A surface crowded with charged side chains, exposed loop backbone and scattered hydrophobic groups poses a chemical problem: a binder must strip water from it and offer each group something suitable in return. Here the surface belongs to the dTTP/UTP pyrophosphatase of Veillonella, and the binder is a 66-residue, three-helix miniprotein. All structures and binding changes below come from a computational model's assessment of each variant, not from measurement.

Target sequence: MSTLYLASTSPRRSELLSQVGIKHTVVKSNYKEDNTLLTSPVELVERQALGKAREAIGIPSGRQLVLGADTIVVSDEQVLGKPISIEDARKMLAQLSGKEHLVITGVALLCDGVERVFHVITRVLFKELSDDEINAYIKTGEPFDKAGSYGIQGIGALWVREIHGSYTNIVGLPVEVVYDELQKLLR

Starting binder: QKTEAERVAERIDAFVERARRAARERGDEDILTDEEKQELYRLMYFYTEASGDEEMARRWQRKAFQ

In silico complex, binder last:
């Protein structure tokens, strides 16, 4: 019998799995993220998702399923991480304003020495944001722990006009795809 | 001469840098501890108060002190 171990301390990923009834245990990973790697955004998230899963801590011996994930926001071919300052958050939101960006999640599923690694891309269109809207949003504090300085499950939903692809991917984990891939691995 | 809001913004920036470093050292990818969340709530209270945004300052005051 296999237990799913989530090698991510992100509460959003654990909540998404719980929301759809996928039982799991959260564990930490020894993997150190390095967003300075000179690679494509897709290769970056897949590599980091795999690294997190491979370096998961506290996995019991026996047949276990380990899930690693990494999520980035890409605008104008630039990876946008979490803001490092108020001014950085303002610049990111101004950059996203009125145009499309990508949310890309890399996912790694490890089982019995088999490594299934993939990515999911969602396109997101923002409305035009005024300076007043940006400043008011920053004052909510919501940007400071989010890639791209926004979260779709909160006040940041007001900025989203269109979504093309997986909604849960934007939240932090494309659970509909993870579910399908888990079924394949359990066969 | 820096305004009070600008001085508090610098404190927020320093906090963000420390929290990211601490999370990296713990092996946590994205998570503020409960203690760090409370510090952020207090900093946001002071920032919005110094900015003259009384409504947001009240919202942060409730989060910071409850």
């Amino acid at each position: 019998m296999s237990t799913l171990y989530l090698a991510s301390t992100s509460p959003r990923r654990s909540e998404l799995l719980s929301q759809v009834g996928i039982k799991h245990t959260v564990v930490k990973s020894n993997y150190k993220e390095d967003n300075t790697l000179l690679t494509s955004p897709v290769e970056l998230v897949e590599r980091q998702a795999l690294g997190k899963a491979r370096e998961a801590i506290g996995i019991p011996s026996g047949r276990q399923l380990v899930l690693g994930a990494d999520t980035i926001v890409v605008s104008d071919e630039q990876v946008l991480g979490k803001p490092i300052s108020i001014e950085d958050a303002r610049k990111m939101l101004a950059q996203l304003s009125g145009k499309e960006h990508l949310v890309i999640t890399g996912v790694a599923l490890l089982c019995d020495g088999v490594e299934r690694v993939f990515h999911v891309i969602t396109r997101v269109l923002f409305k035009e944001l005024s300076d007043d809207e940006i400043n008011a949003y920053i004052k909510t504090g919501e940007p400071f722990d989010k890639a791209g300085s926004y979260g779709i499950q909160g006040i940041g939903a007001l900025w989203v006009r269109e979504i093309h692809g997986s909604y849960t991917n934007i939240v932090g984990l494309p659970v509909e795809v993870v579910y399908d891939e888990l079924q394949k691995l359990l066969r | 001469q820096k305004t009070e809001a600008e001085r508090v913004a610098e404190r927020i920036d320093a906090f963000v840098e420390r929290a990211r470093r601490a999370a990296r050292e713990r092996g946590d990818e994205d998570i503020l501890t409960d203690e760090e969340k409370q510090e952020l709530y207090r900093l946001m209270y002071f920032y919005t108060e110094a900015s003259g945004d009384e409504e947001m300052a009240r919202r942060w005051q409730r989060k910071a002190f409850q």

Each trial makes replacements in the parent, meaning the best design so far, and is judged against it.

The first trial is Asp28→Phe + Asp30→Phe, in the loop after the binder's first helix. These aspartates form salt bridges with the target's Lys28 and Lys82, respectively. As far as predicted binding goes, the pair is detrimental, and the parent stays. No reliable bound structure emerges. Trading charge partners for bulky rings plausibly hurts, but neither replacement can be singled out.

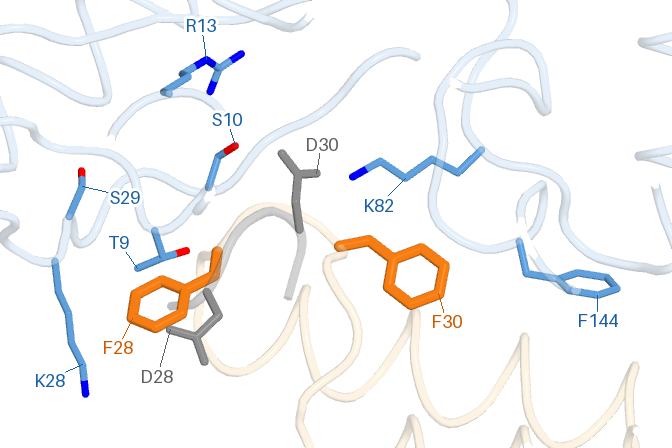
Asp28→Phe + Asp30→Phe near the target's Lys28, Lys82 and Arg13, with old side chains gray, new ones orange and target residues blue. Each close-up shows one of several predicted models, with close polar atoms joined by dashes; the text counts only contacts that most of the models share.

Next comes Ala9→Met + Arg26→Leu + Asp30→Gly + Asp53→Glu. Ala9 and Arg26, in the first helix, graze the target's Ile86 and Lys28, while the loop residues Asp30 and Asp53 pair with its Lys82 and Lys139. Predicted binding is reduced, and the set is dropped. Again the model cannot place the binder with confidence, so the cause remains open.

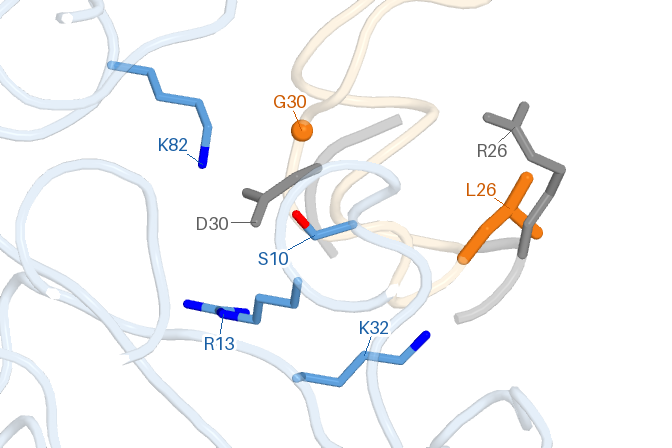
Arg26→Leu and Asp30→Gly, with the target's Ser10, Arg13, Lys32 and Lys82.

Glu29→Gln alters a well-connected loop residue, which hydrogen-bonds to the target's Ser8 and Thr9 and forms salt bridges with its Arg13 and Lys52. The modelled affinity moves downward, and Glu29 stays. There is no dependable structure to inspect, but glutamine keeps the shape while losing the charge, suggesting that this basic pocket needs an anion.

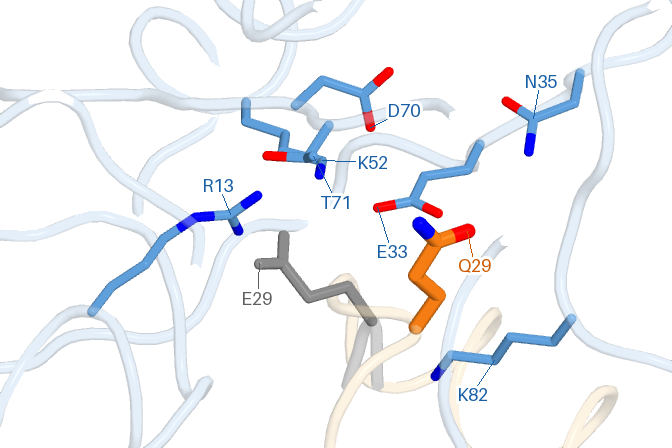
Glu29→Gln among the target's Arg13, Glu33, Lys52 and Lys82.

Val16→Ile enlarges a first-helix residue that rests on the target's Ile84. Binding rises, per the model, and this becomes the parent. Isoleucine keeps that contact and also reaches the target's Phe144, while the binder's Arg20 gains hydrogen bonds to the target backbone at Pro83 and Phe144. The extra carbon probably fills a hydrophobic gap.

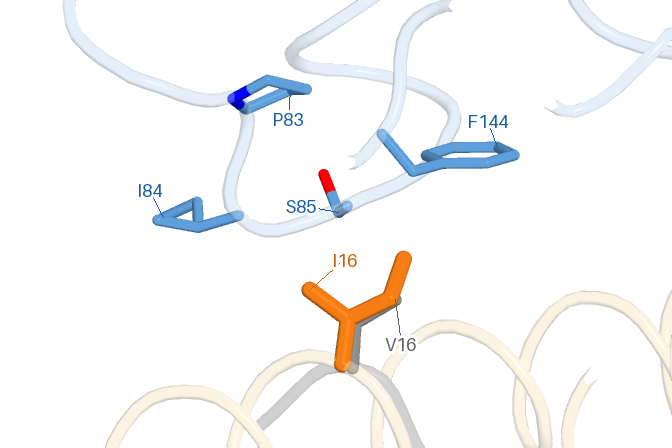
Val16→Ile beside the target's Pro83, Ile84, Ser85 and Phe144.

In Glu17→Arg + Ser51→Glu, the first-helix glutamate has no lasting target contact, and the second-helix serine only brushes the target's Lys139. The pair is predicted to benefit binding, and both are carried forward. Glu51 lies against Lys139 and forms a salt bridge, whereas Arg17 just grazes the target's Ile84. The charge pair is the likelier explanation, though it is not tested alone.

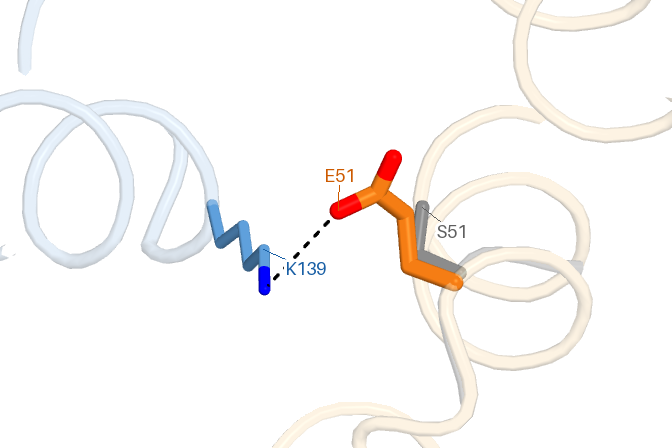
Ser51→Glu beside the target's Lys139.

Arg24→Lys changes a first-helix residue that, in this parent, only skims the target's Lys32 and Glu33. For predicted binding it is neutral, so Arg24 stays. Lysine makes the same faint contacts, and this peripheral position seems content with either cation.

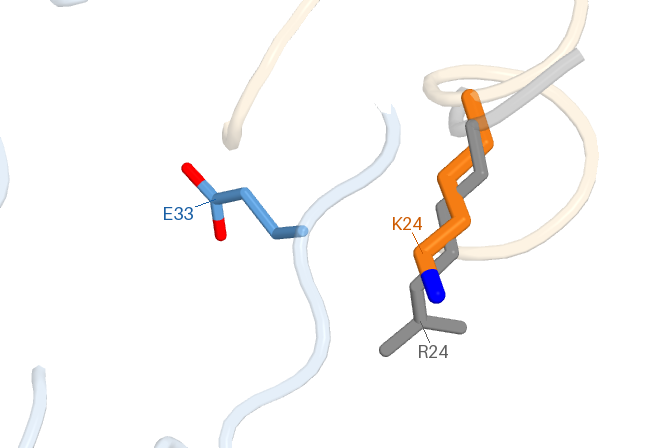
Arg24→Lys near the target's Glu33.

Trp60→Phe tests the third helix, where tryptophan hydrogen-bonds to the backbone of the target's Lys139 and covers its Thr140 and Gly141. Computed binding is reduced, and the parent is kept. Phenylalanine lies on Lys139 and Thr140 but has no ring NH to donate, and the binder's Met44 loses contact with the target's Phe144. Either loss could contribute.

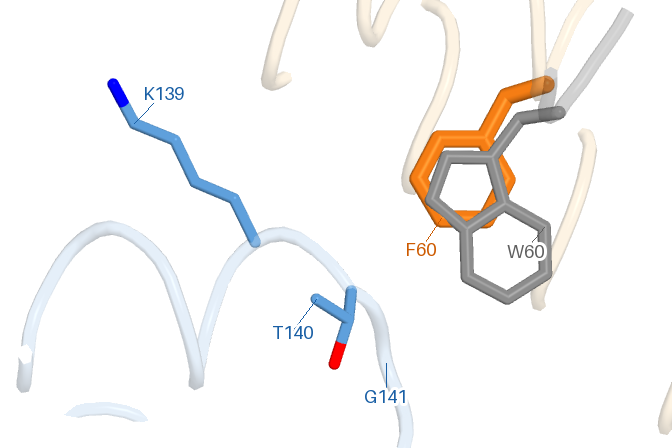
Trp60→Phe against the target's Lys139, Thr140 and Gly141.

The following trial combines Gln1→Arg + Arg20→Gln + Leu32→Phe + Trp60→Phe. Gln1, at the terminus, and Leu32, in the loop, make no steady target contact. Arg20 leans on the target's Lys82 and bonds to its Pro83 and Phe144 backbone, and Trp60 sits as before. Predicted affinity moves sharply upward, and all four enter the parent.

Phe32 now packs against the target's Phe144 and Asp145, and the binder's Leu40 and Ile31 join in, on Phe144 and Asp145 respectively. Gln20 keeps the Pro83 bond, Arg1 stays clear of the target, and Phe60 again lacks tryptophan's hydrogen bond. A hydrophobic cluster around Phe144 is a plausible source of the gain, but this trial cannot divide the credit. Notice that a replacement unfavorable alone can travel within a favorable set.

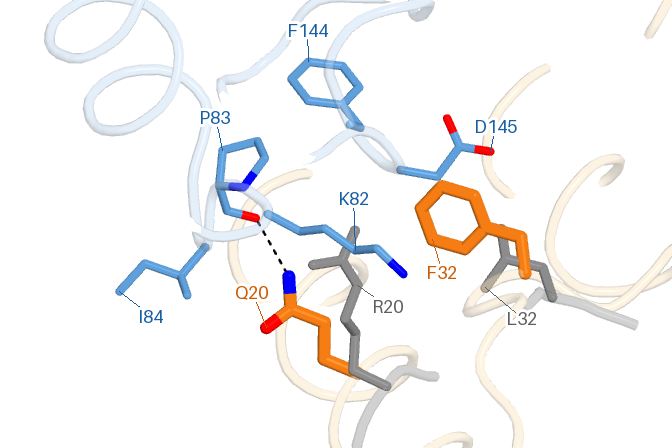
Arg20→Gln and Leu32→Phe, with the target's Lys82, Pro83, Phe144 and Asp145.

Asp30→Ser removes a loop carboxylate that now sits near the like-charged Asp145 of the target. Binding holds steady, per the model, and Asp30 is retained. Serine lightly touches the target's Thr9 and Pro11. In this parent, apparently, the charge neither helps nor hinders much.

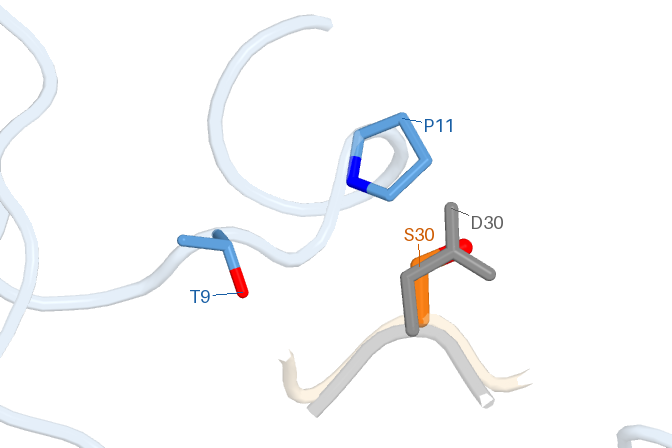
Asp30→Ser near the target's Thr9 and Pro11.

Gln66→Gly trims the binder's C-terminal residue, which has no regular contact with the target. The replacement is predicted to be neutral and is not adopted. Glycine makes no contact either, as expected away from the interface.

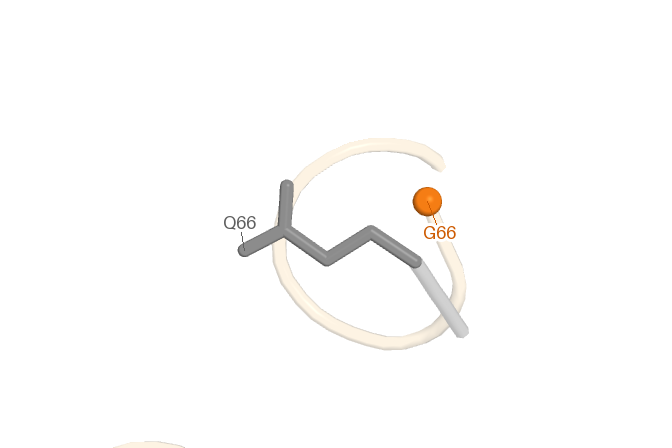
Gln66→Gly, with no target residue close enough to draw.

Asp13→Pro falls within the first helix, where aspartate rests on the target's Ser85 and hydrogen-bonds to its Ile86 backbone. As far as modelled binding goes, it is strongly detrimental, and Asp13 stays. Proline still touches Ser85 but cannot make the bond. The binder's Ile16 also leaves Ser85, and its Gln20 releases the target's Pro83. Proline may therefore be distorting the helix as well as removing an acceptor.

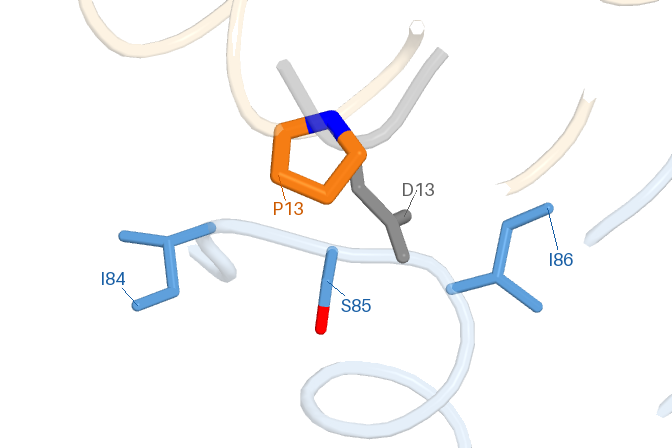
Asp13→Pro beside the target's Ile84, Ser85 and Ile86.

Glu25→Arg + Arg26→Tyr + Asp30→Tyr + Ile31→Ala spans the end of the first helix and the loop. Glu25 and Arg26 graze the target's Lys32, Asp30 is near its Asp145, and Ile31 packs against its Lys82 and Asp145. Predicted binding is greatly reduced, and the set is discarded.

Arg25 settles on Lys32, Tyr26 brushes the target's Glu33, and Tyr30 bonds through its backbone to Lys82. Ala31 hardly reaches the former partners of Ile31. The binder's Glu29 loses its backbone bond to Lys82, and its Met44 leaves the target's Phe144. The loop seems to rearrange, with new contacts failing to repay those lost, though no single replacement can be blamed.

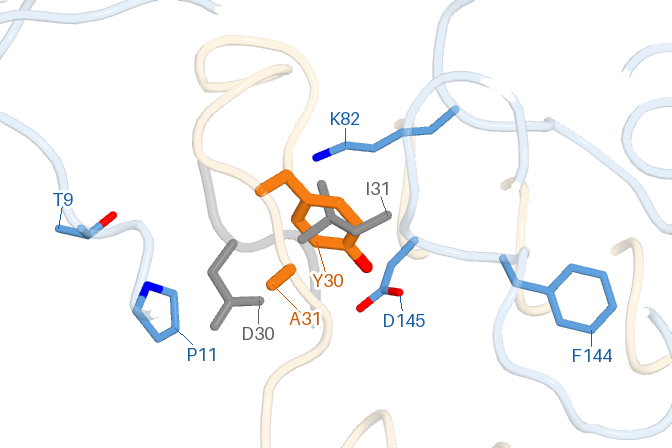
Asp30→Tyr and Ile31→Ala, with the target's Pro11, Lys82, Phe144 and Asp145.

Phe32→Thr replaces the loop ring lying on the target's Phe144 and Asp145. The computed affinity moves steeply downward, so Phe32 stays. Threonine makes no lasting contact, and the binder's Leu40 also loses Phe144. Since leucine here did not hold the target either, a large aromatic side chain appears to suit the position, supporting a role for Phe32 in the earlier gain.

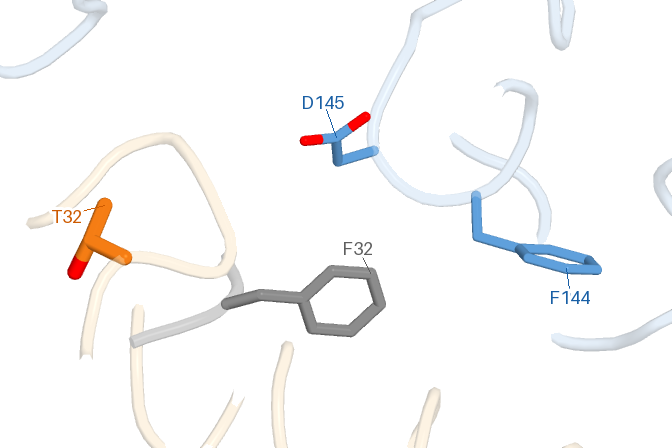
Phe32→Thr beside the target's Phe144 and Asp145.

Glu29→Leu revisits the glutamate held by the target's Ser8, Thr9, Arg13 and Lys52. Binding drops heavily, per the model, and the parent stands. Leucine rests on the target's Glu33 and keeps a backbone bond to its Lys82, but the salt bridges and the bonds to Ser8 and Thr9 vanish. As with glutamine, the missing charge is the likely cause, even though the glutamate must tolerate the like-charged Glu33 nearby.

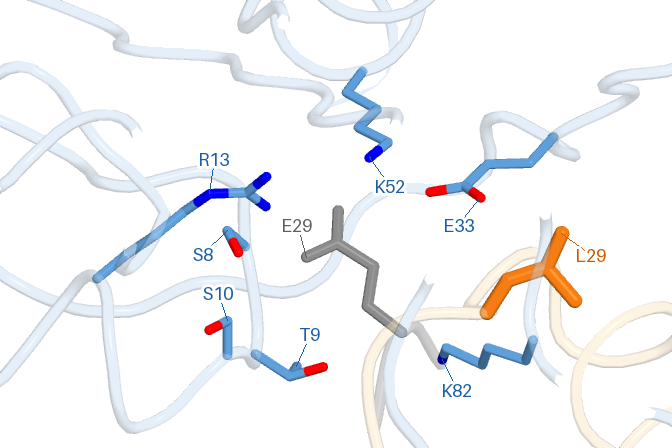
Glu29→Leu among the target's Ser8, Thr9, Arg13, Glu33 and Lys52.

Phe15→Leu changes a first-helix residue with no steady target contact. Relative to the parent, it is predicted to benefit binding, and it is kept. Leucine does not engage the target either. Elsewhere, the binder's Glu29 gains a hydrogen bond to the target's Thr9 backbone while packing less on its Lys52, and the binder's Glu51 and Asp53 settle against the target's Lys139. Internal repacking might be responsible, but the contacts do not establish why.

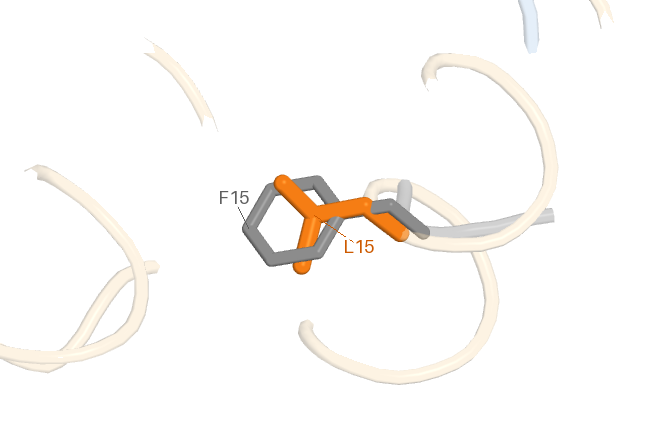
Phe15→Leu, with no target residue near enough to show.

This design is the best overall, with a confidently modelled interface and far better predicted binding than the start. It carries Gln1→Arg + Phe15→Leu + Val16→Ile + Glu17→Arg + Arg20→Gln + Leu32→Phe + Ser51→Glu + Trp60→Phe.

Final binder: RKTEAERVAERIDALIRRAQRAARERGDEDIFTDEEKQELYRLMYFYTEAEGDEEMARRFQRKAFQ

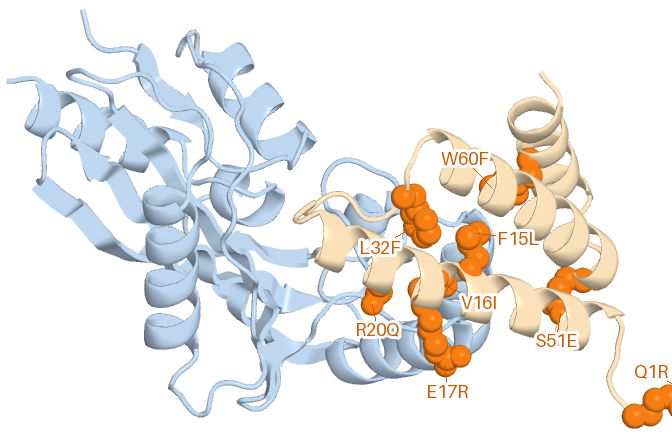
The final complex, with the target pale blue, the binder pale orange and side chains that differ from the start as orange spheres.

What does this target want? The predictions favor a carboxylate at binder position 29, facing the target's Arg13 and Lys52. They favor hydrophobic cover for the target's Phe144, from an aromatic ring at 32 and isoleucine at 16, supported by the binder's Leu40 and Met44. The binder's Asp13, Arg17 and Gln20 supply hydrogen bonds to the target backbone from Pro83 to Ile86. Glutamate at 51 complements the target's Lys139, although its benefit is seen only in combination. Leucine is preferred to phenylalanine at 15, while 24, 30 and 66 tolerate the mild replacements tried alone. Tryptophan at 60 beats phenylalanine in the only direct comparison, despite its absence from the final design. The predictions argue against neutralizing position 29, shrinking 32, putting proline at 13, or crowding the loop at 28 and 30 with rings while removing its existing contacts.